# Reshaping a minibinder against a Janthinobacterium pilus biosynthesis domain

The surface covered by this binder is a patchwork of strands and loops, with exposed hydrophobic side chains, accessible backbone and scattered charges. It belongs to the toxin co-regulated pilus biosynthesis protein Q C-terminal domain-containing protein from Janthinobacterium.

Target sequence: MKPLALLAFSIAGMAMQYAAAAPVVSVSCPQAAPSTWNRPTARLDSVRVLSYPANQPPVDGGALPILAPIREWTSAGTLYQRWDINFDAPRYLFQVDCLYAGTERYLRLDLPGIKQCIAAIQQRTKMVRFQCK

Starting minibinder, 93 residues: GVEAAIREILEDEPGFEEAFEWFKEKKRQLLEEVRDDPGIEIRDIDLKAARIVFLLFRRAGYPLGTDEAQGHGDEILKLLTLEAREVYREARQ

This is the structural model for those sequences.
Amino acid sequence: MKPLALLAFSIAGMAMQYAAAAPVVSVSCPQAAPSTWNRPTARLDSVRVLSYPANQPPVDGGALPILAPIREWTSAGTLYQRWDINFDAPRYLFQVDCLYAGTERYLRLDLPGIKQCIAAIQQRTKMVRFQCK
Amino acid sequence: GVEAAIREILEDEPGFEEAFEWFKEKKRQLLEEVRDDPGIEIRDIDLKAARIVFLLFRRAGYPLGTDEAQGHGDEILKLLTLEAREVYREARQ
């Protein structure tokens, strides 16, 4: 009993360190493609959310580990999609590919400490917004 | 194939029979679209396949949100995606 009290202080320190390591509050896909692509008219047209163990990254020629949204609904001409990132998985990586019209290039963003992502897709214009927090 | 993997993973679920018949029709529709729509791209195929697999699990009543469910879903998604991509390549040759 008495020696275990000292170990409790160590555990509390690790818990505080873990909480302090999750300050990133939001990630979003830019509407315009990166300027370095020299594609000034390319706009965000879709996203794909990926989830995989860190030691098993996606390989060439294989299917991507796409995480489907857990909920989807339409409101006022906009299709909404929601992902809940509920895995307590320090071995898992979560990422989003931002996909742009007219090119196969993509911007891949890490989603560290993210709990939820929402895509909003305007059905008439096909405009896409994607935000995670 | 993908149907065999689905049966192995989901056969014991309460909604399996209805979900499996629904899946077979959705796969048929996907492959037909891939074959016949000249505007469809690989990225569209991948996203459509992921949506079908998600809805398959939901219709079958398989619990989502666990590492096990994700692993099973990824296995089925891989098989469906590769089959649909092969149809895409054949149709464009």

The binder met the target mainly through its third and fourth helices. Each design below added mutations to the running best and was compared with it. All structures and binding outcomes were predicted from computer models of the interface, and none was measured.

## Design 1: D46N

Asp46, in the binder's third helix, only grazed target Ile66. Carrying D46N, the binder was predicted to bind far less readily, and the starting design remained the running best.

The variant could not be placed reliably on the target, so there were no new contacts to interpret. Asparagine keeps roughly the shape of aspartate, which suggests that the lost charge mattered, perhaps within the binder itself.

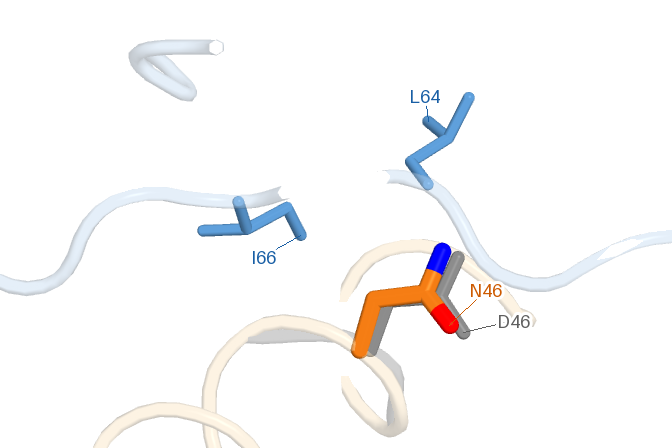
D46N near target Leu64 and Ile66, with the variant laid onto the earlier design's pose, the old side chain gray, the new one orange and target residues blue. These views use one predicted model apiece and draw its polar contacts as dashes; the description keeps to bonds found in a majority of the models.

## Design 2: D74Q

Binder Asp74, in the fourth helix, made faint contact with target Ser51 and Pro65. What D74Q produced was tighter predicted binding, and it was carried forward.

Gln74 formed hydrogen bonds to the backbone of both residues. Glutamine reaches farther than aspartate and can donate hydrogen bonds, which probably suited this exposed backbone and outweighed contacts lost elsewhere, including a bond from binder Gln70 to target Ser51.

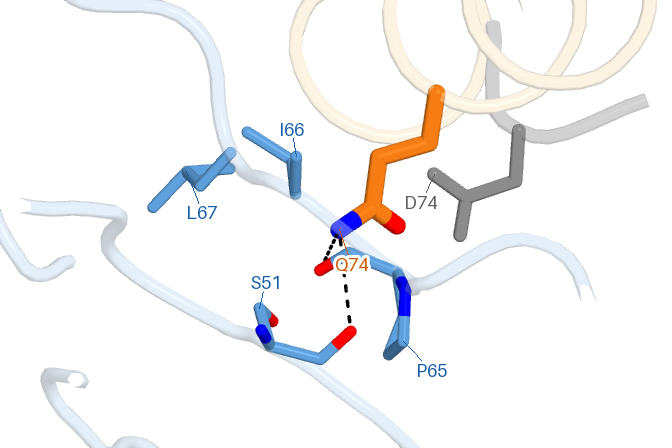
D74Q beside target Ser51, Pro65, Ile66 and Leu67.

## Design 3: L82V

Farther along the fourth helix, binder Leu82 rested against target Ala63. Predicted binding with L82V held about level, and the running best kept its leucine.

The shorter valine scarcely reached Ala63, suggesting that close packing from this position contributed little.

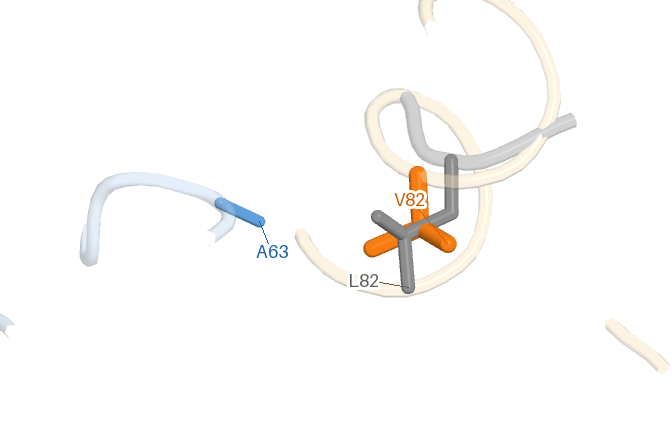
L82V beside target Ala63.

## Design 4: D67L + G71E

In the running best's fourth helix, Asp67 lay against target Asp88, while Gly71 had no stable partner on the target. D67L + G71E improved predicted binding, and both mutations were kept.

Leu67 settled against target Phe87 and Tyr92, and Glu71 hydrogen-bonded to that tyrosine. Elsewhere, binder Gln70 regained its bond to target Ser51, and binder Arg85 reached the backbone of target Gly61. Trading neighboring acids for hydrophobic packing could have helped, as could the new hydrogen bonds, but neither mutation was tested alone.

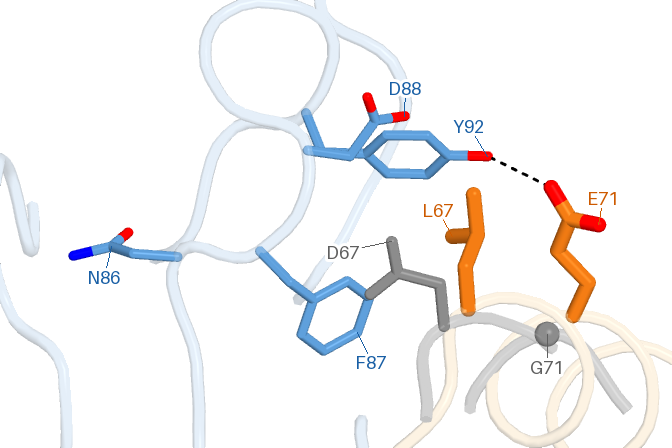
D67L + G71E with target Asn86, Phe87, Asp88 and Tyr92.

## Design 5: E41T

Glu41, in a binder loop, sat close to another negative charge, target Glu104. The predicted effect of E41T, judged against the running best, was an improvement, and it was retained.

Thr41 only brushed Glu104, so the likely benefit was relief of repulsion. Nearby, binder Arg43 gave up its salt bridge with target Asp45 to lie against Glu104 and bond to its backbone. A mutation may thus help while making almost no contact of its own.

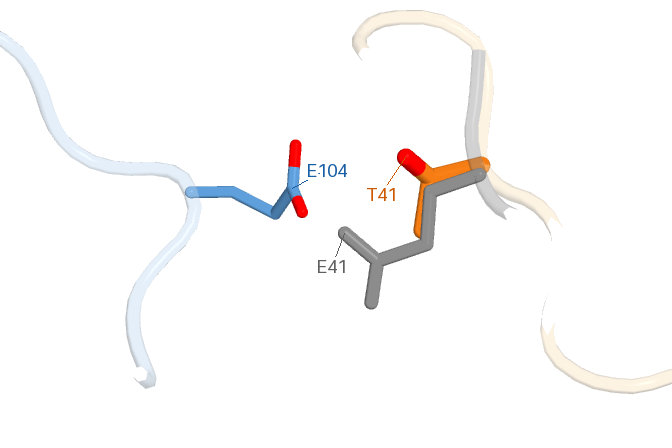
E41T next to target Glu104.

## Design 6: F54I

Binder Phe54, in the third helix, covered target Ala68, Pro69 and Glu72. With F54I, the binder was expected to bind much less readily, and the mutation was dropped.

Ile54 still met Ala68 and Pro69 but missed Glu72. Binder Arg43 also lost a salt bridge to target Glu104, and binder Leu47 parted from target Leu99. Isoleucine branches close to the backbone, and that shape may have changed how the helix sat.

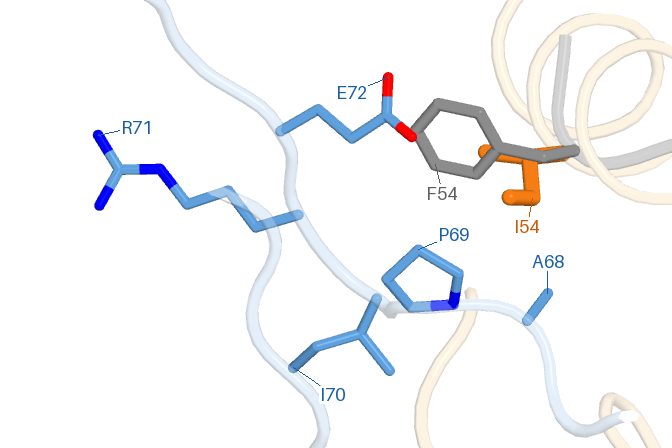
F54I against the target stretch from Ala68 to Glu72.

## Design 7: Q74V

Binder Gln74 leaned on target Pro65 and hydrogen-bonded to the backbone there and at Ser51. Q74V produced weaker modelled binding, so glutamine stayed.

Valine preserved the packing against Pro65, but its side chain cannot form hydrogen bonds. This supported the idea that polar contact with the backbone gave the position its value.

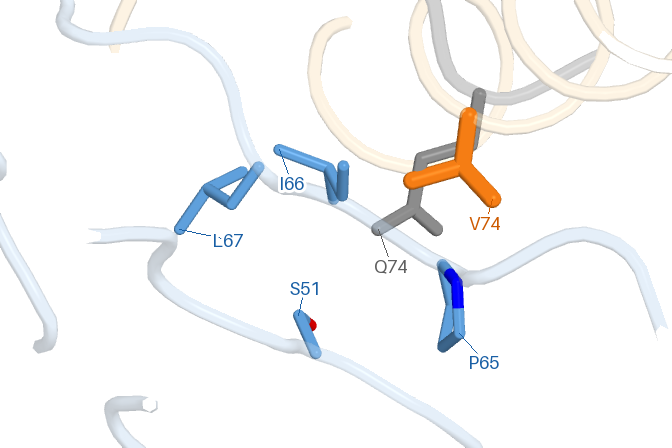
Q74V with target Ser51, Pro65, Ile66 and Leu67.

## Design 8: D46I + L82M

Binder Asp46 skimmed target Leu64 and Ile66, and binder Leu82 sat against target Ala63. Computed binding with D46I + L82M worsened sharply, and neither mutation was kept.

Ile46 hardly met Ile66, Met82 found no lasting contact, and binder Arg43 shifted from target Glu104 back toward target Asp45. The earlier D46N result makes the loss of Asp46 a plausible cause, although a cost from methionine cannot be excluded.

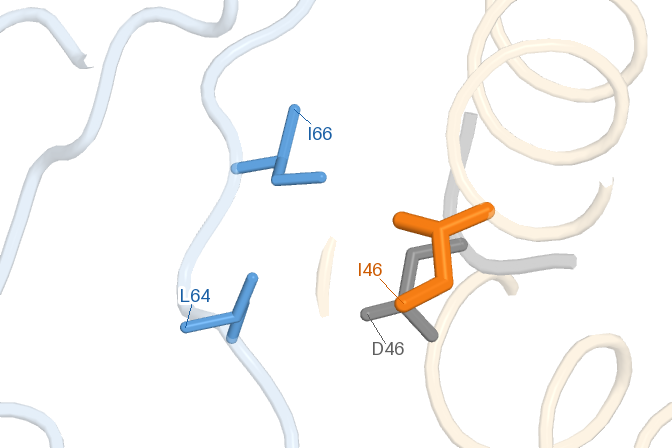
D46I near target Leu64 and Ile66.

## Design 9: F54G

F54G removed the binder ring that lay across target Ala68, Pro69 and Glu72. It had essentially no effect on predicted binding, and the running best kept Phe54.

Gly54 made only glancing contact with Ala68 and Pro69, but its neighbors filled in: binder Val53 met target Ala68, while binder Arg51 and Leu55 pressed against target Glu72. Removing the side chain may have let the helix approach in a way that isoleucine did not allow.

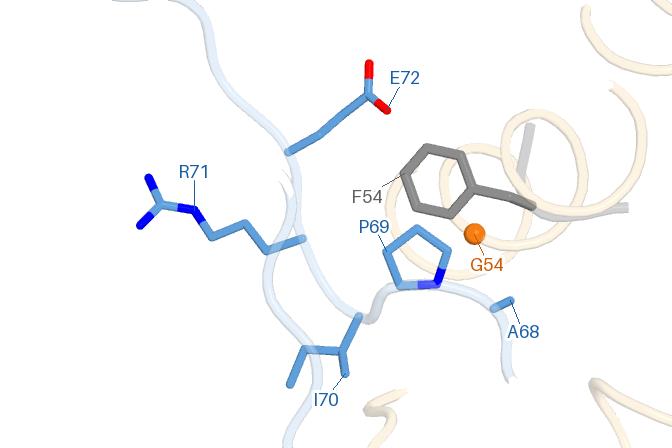
F54G facing target Ala68 through Glu72.

## Design 10: L64D

The binder's Leu64, in the loop between the third and fourth helices, nestled against target Ile70. The effect of L64D was a large reduction in predicted binding, and it was discarded.

Asp64 kept little contact with Ile70, and binder Arg43, Leu47 and Ala50 all lost packing against the target. A carboxylate is costly to shield from water, so it probably made a poor partner for this hydrophobic spot.

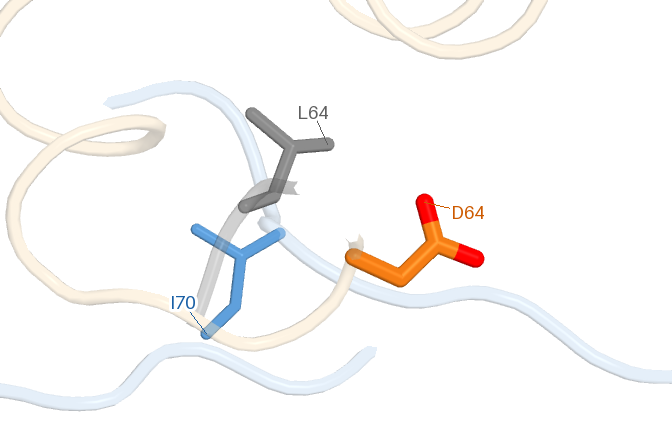
L64D beside target Ile70, with the old binder laid onto the new pose.

## Design 11: K78L

Binder Lys78, in the fourth helix, lay along target Ala63. Given K78L, the binder was predicted to bind less readily, so lysine remained.

Leu78 almost lost touch with Ala63, and binder Leu82 lost its packing there too. Binder Arg85 let go of the backbone of target Gly62, and the salt bridge from binder Arg43 to target Glu104 disappeared. Lysine's long, flexible chain may have fitted the target loop better than a branched one.

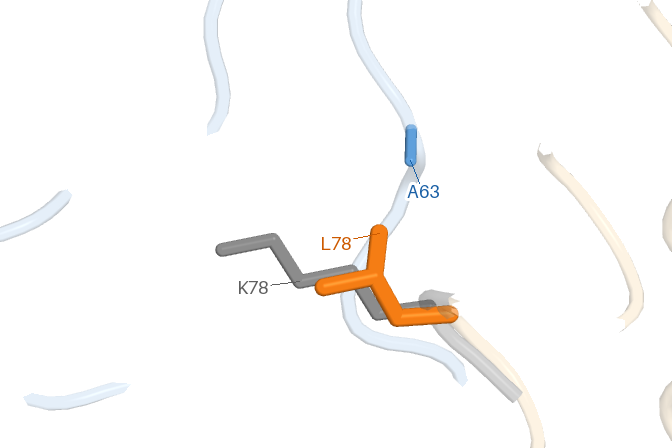
K78L next to target Ala63.

## Design 12: R43Y

Binder Arg43, in the third helix, lay against target Leu99 and Glu104, formed a salt bridge with the latter, and bonded to the backbone of Tyr100, Thr103, Glu104 and Arg105. It also sat near the like charge of target Arg48. What R43Y produced was far weaker predicted binding, and arginine was retained.

Tyr43 made contact with target Arg48, Glu104 and Tyr106 but reproduced none of the polar network. That network apparently outweighed any repulsion between the arginines.

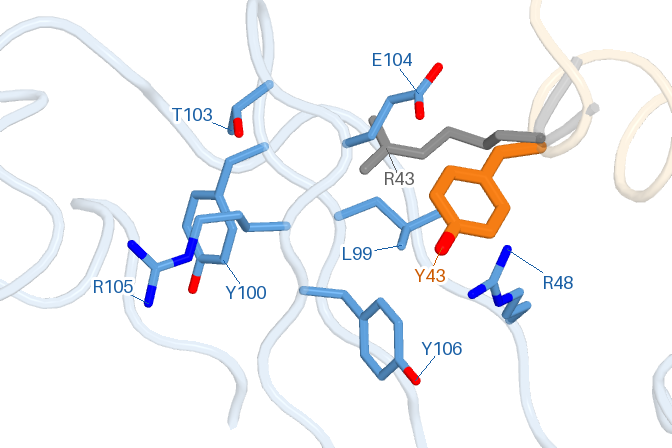
R43Y among target Arg48, Leu99, Tyr100 and Thr103 through Tyr106.

## Design 13: R58L

Binder Arg58, late in the third helix, had only marginal contact with target Glu72. Predicted binding with R58L improved, making this the running best.

Leu58 had no consistent contact with the target, so the contacts did not explain the gain. An effect on the binder's own packing was one possibility.

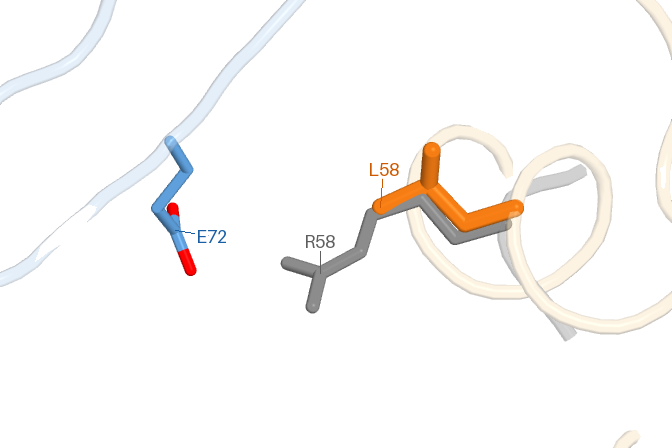
R58L with target Glu72.

## Design 14: L47N

Binder Leu47, a helical turn from Arg43, rested on target Leu99. L47N weakened modelled binding and was set aside.

Asn47 only skirted target Ser46, Arg48 and Leu99. The likely cost was giving up hydrophobic contact between leucines without gaining a hydrogen bond in return.

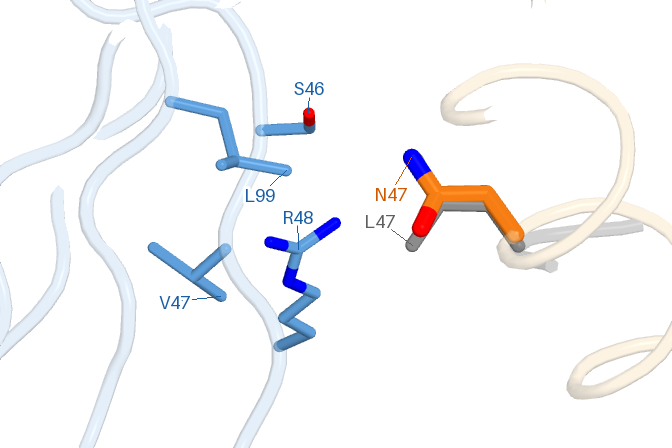
L47N near target Ser46, Val47, Arg48 and Leu99.

## Design 15: Q74Y

In the running best, binder Gln74 touched target Pro65 and bonded to the backbone of Ser51, Pro65 and Ile66. The predicted effect of Q74Y was roughly neutral, and glutamine stayed.

Tyr74 lay over target Ala63 and Pro65 and hydrogen-bonded to the backbone of Ala63. Tyrosine and glutamine can both donate a side-chain hydrogen bond, unlike valine or charged aspartate, which may explain why either served here.

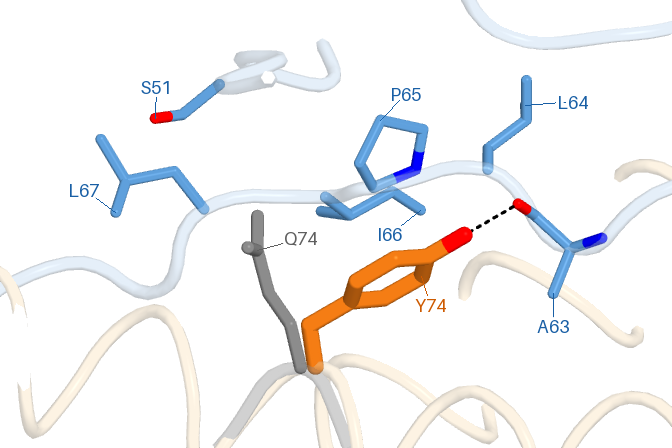
Q74Y with target Ser51 and Ala63 through Leu67.

## Design 16: F54L

Binder Phe54 now spanned target Ala68, Pro69, Arg71 and Glu72. Bearing F54L, the binder was computed to bind far less readily, and the running best stood.

Leu54 contacted target Pro69 through Glu72, but binder Leu47, Ala50 and Lys78 lost their packing. As with isoleucine, a branched side chain may have seated the helix poorly. Glycine had shed some of the same contacts without penalty, however, so the explanation is incomplete.

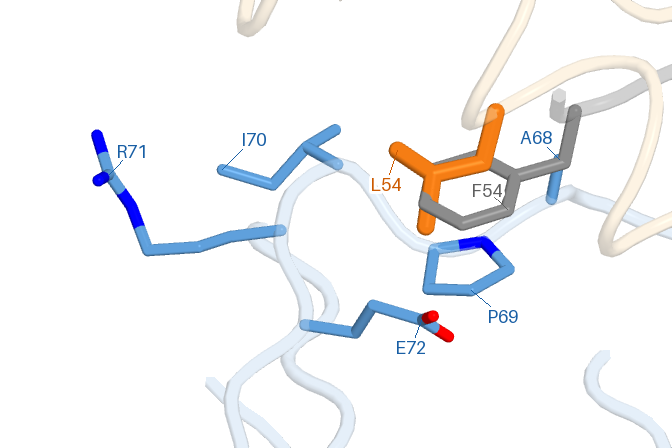
F54L alongside target Ala68 through Glu72.

## Design 17: A50E

Binder Ala50, in the third helix, tucked its methyl group against target Ile66. A50E yielded weaker predicted binding and was not kept.

Glu50 reached both Ile66 and Ala68 on the target. Meanwhile, binder Phe54 lost Ala68, and binder Gln70 and Gln74 lost hydrogen bonds to target Ser51 and Ile66, respectively. A larger, charged residue probably crowded this nonpolar patch.

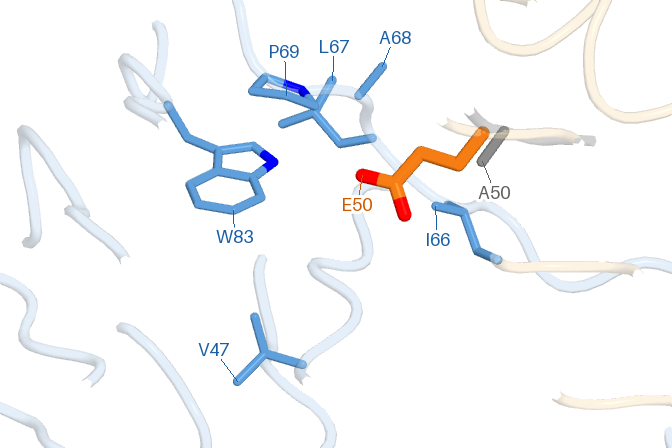
A50E among target Val47, Ile66 through Pro69, and Trp83.

## Design 18: G73Y

Binder Gly73, in the fourth helix, made no sustained contact with the target. Modelled binding with G73Y improved, and the mutation was kept.

Tyr73 covered target Ala68, which binder Phe54 relinquished. Binder Gln70 also moved against Ala68, exchanging its hydrogen bond to target Ser51 for one to the Ala68 backbone. The ring probably filled unused space, and replacing glycine may also have steadied the helix.

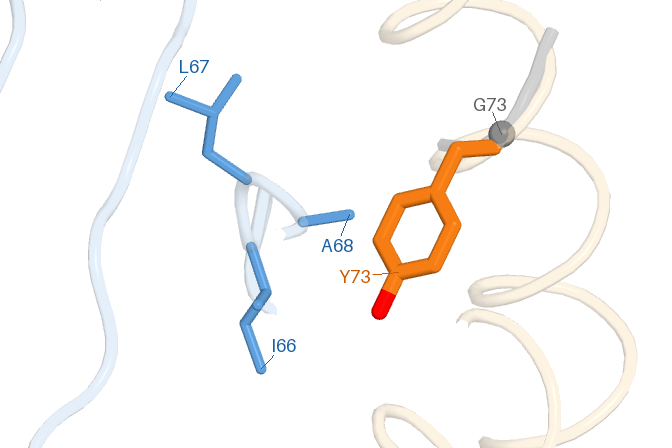
G73Y beside target Ile66, Leu67 and Ala68.

## The final design: E41T + R58L + D67L + G71E + G73Y + D74Q

Design 18 was the best overall, with a confidently modelled interface and far better predicted binding than the start.

Final sequence: GVEAAIREILEDEPGFEEAFEWFKEKKRQLLEEVRDDPGITIRDIDLKAARIVFLLFLRAGYPLGTLEAQEHYQEILKLLTLEAREVYREARQ

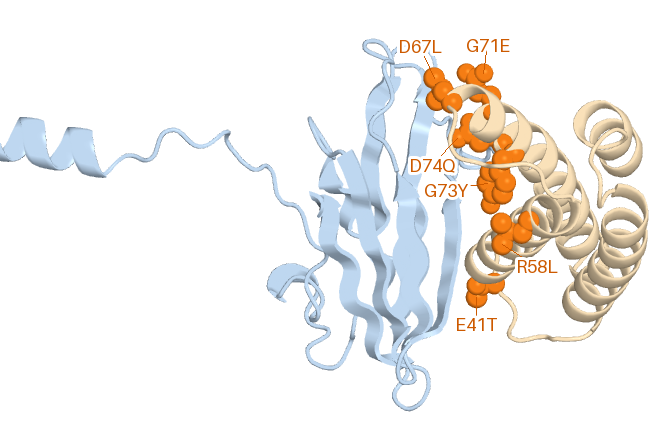
The final complex, with the target pale blue, the binder pale orange and side chains that differ from the start as orange spheres.

## What this target wants from a binder

The predictions favored long polar side chains that reach the target's backbone: arginine at binder position 43 for the region from Tyr100 to Arg105, and glutamine or tyrosine at 74 for the loop around Pro65.

They also favored well-fitted nonpolar contacts, with binder Leu47 on target Leu99, a small Ala50 on target Ile66, binder Leu64 on target Ile70, and binder Tyr73 on target Ala68. Binder Leu67 and Glu71, judged only as a pair, suited the target's aromatic patch at Phe87 and Tyr92. At binder position 54, phenylalanine and glycine both served, whereas leucine and isoleucine fared much worse.

The models argued against acidic residues at binder position 41, near target Glu104, and at 50 and 64, which face hydrophobic surface. Removing charge was not a general remedy, though. Leucine was preferred to arginine at binder position 58, yet the predictions favored keeping Lys78 and Asp46, even though the latter made little direct contact with the target.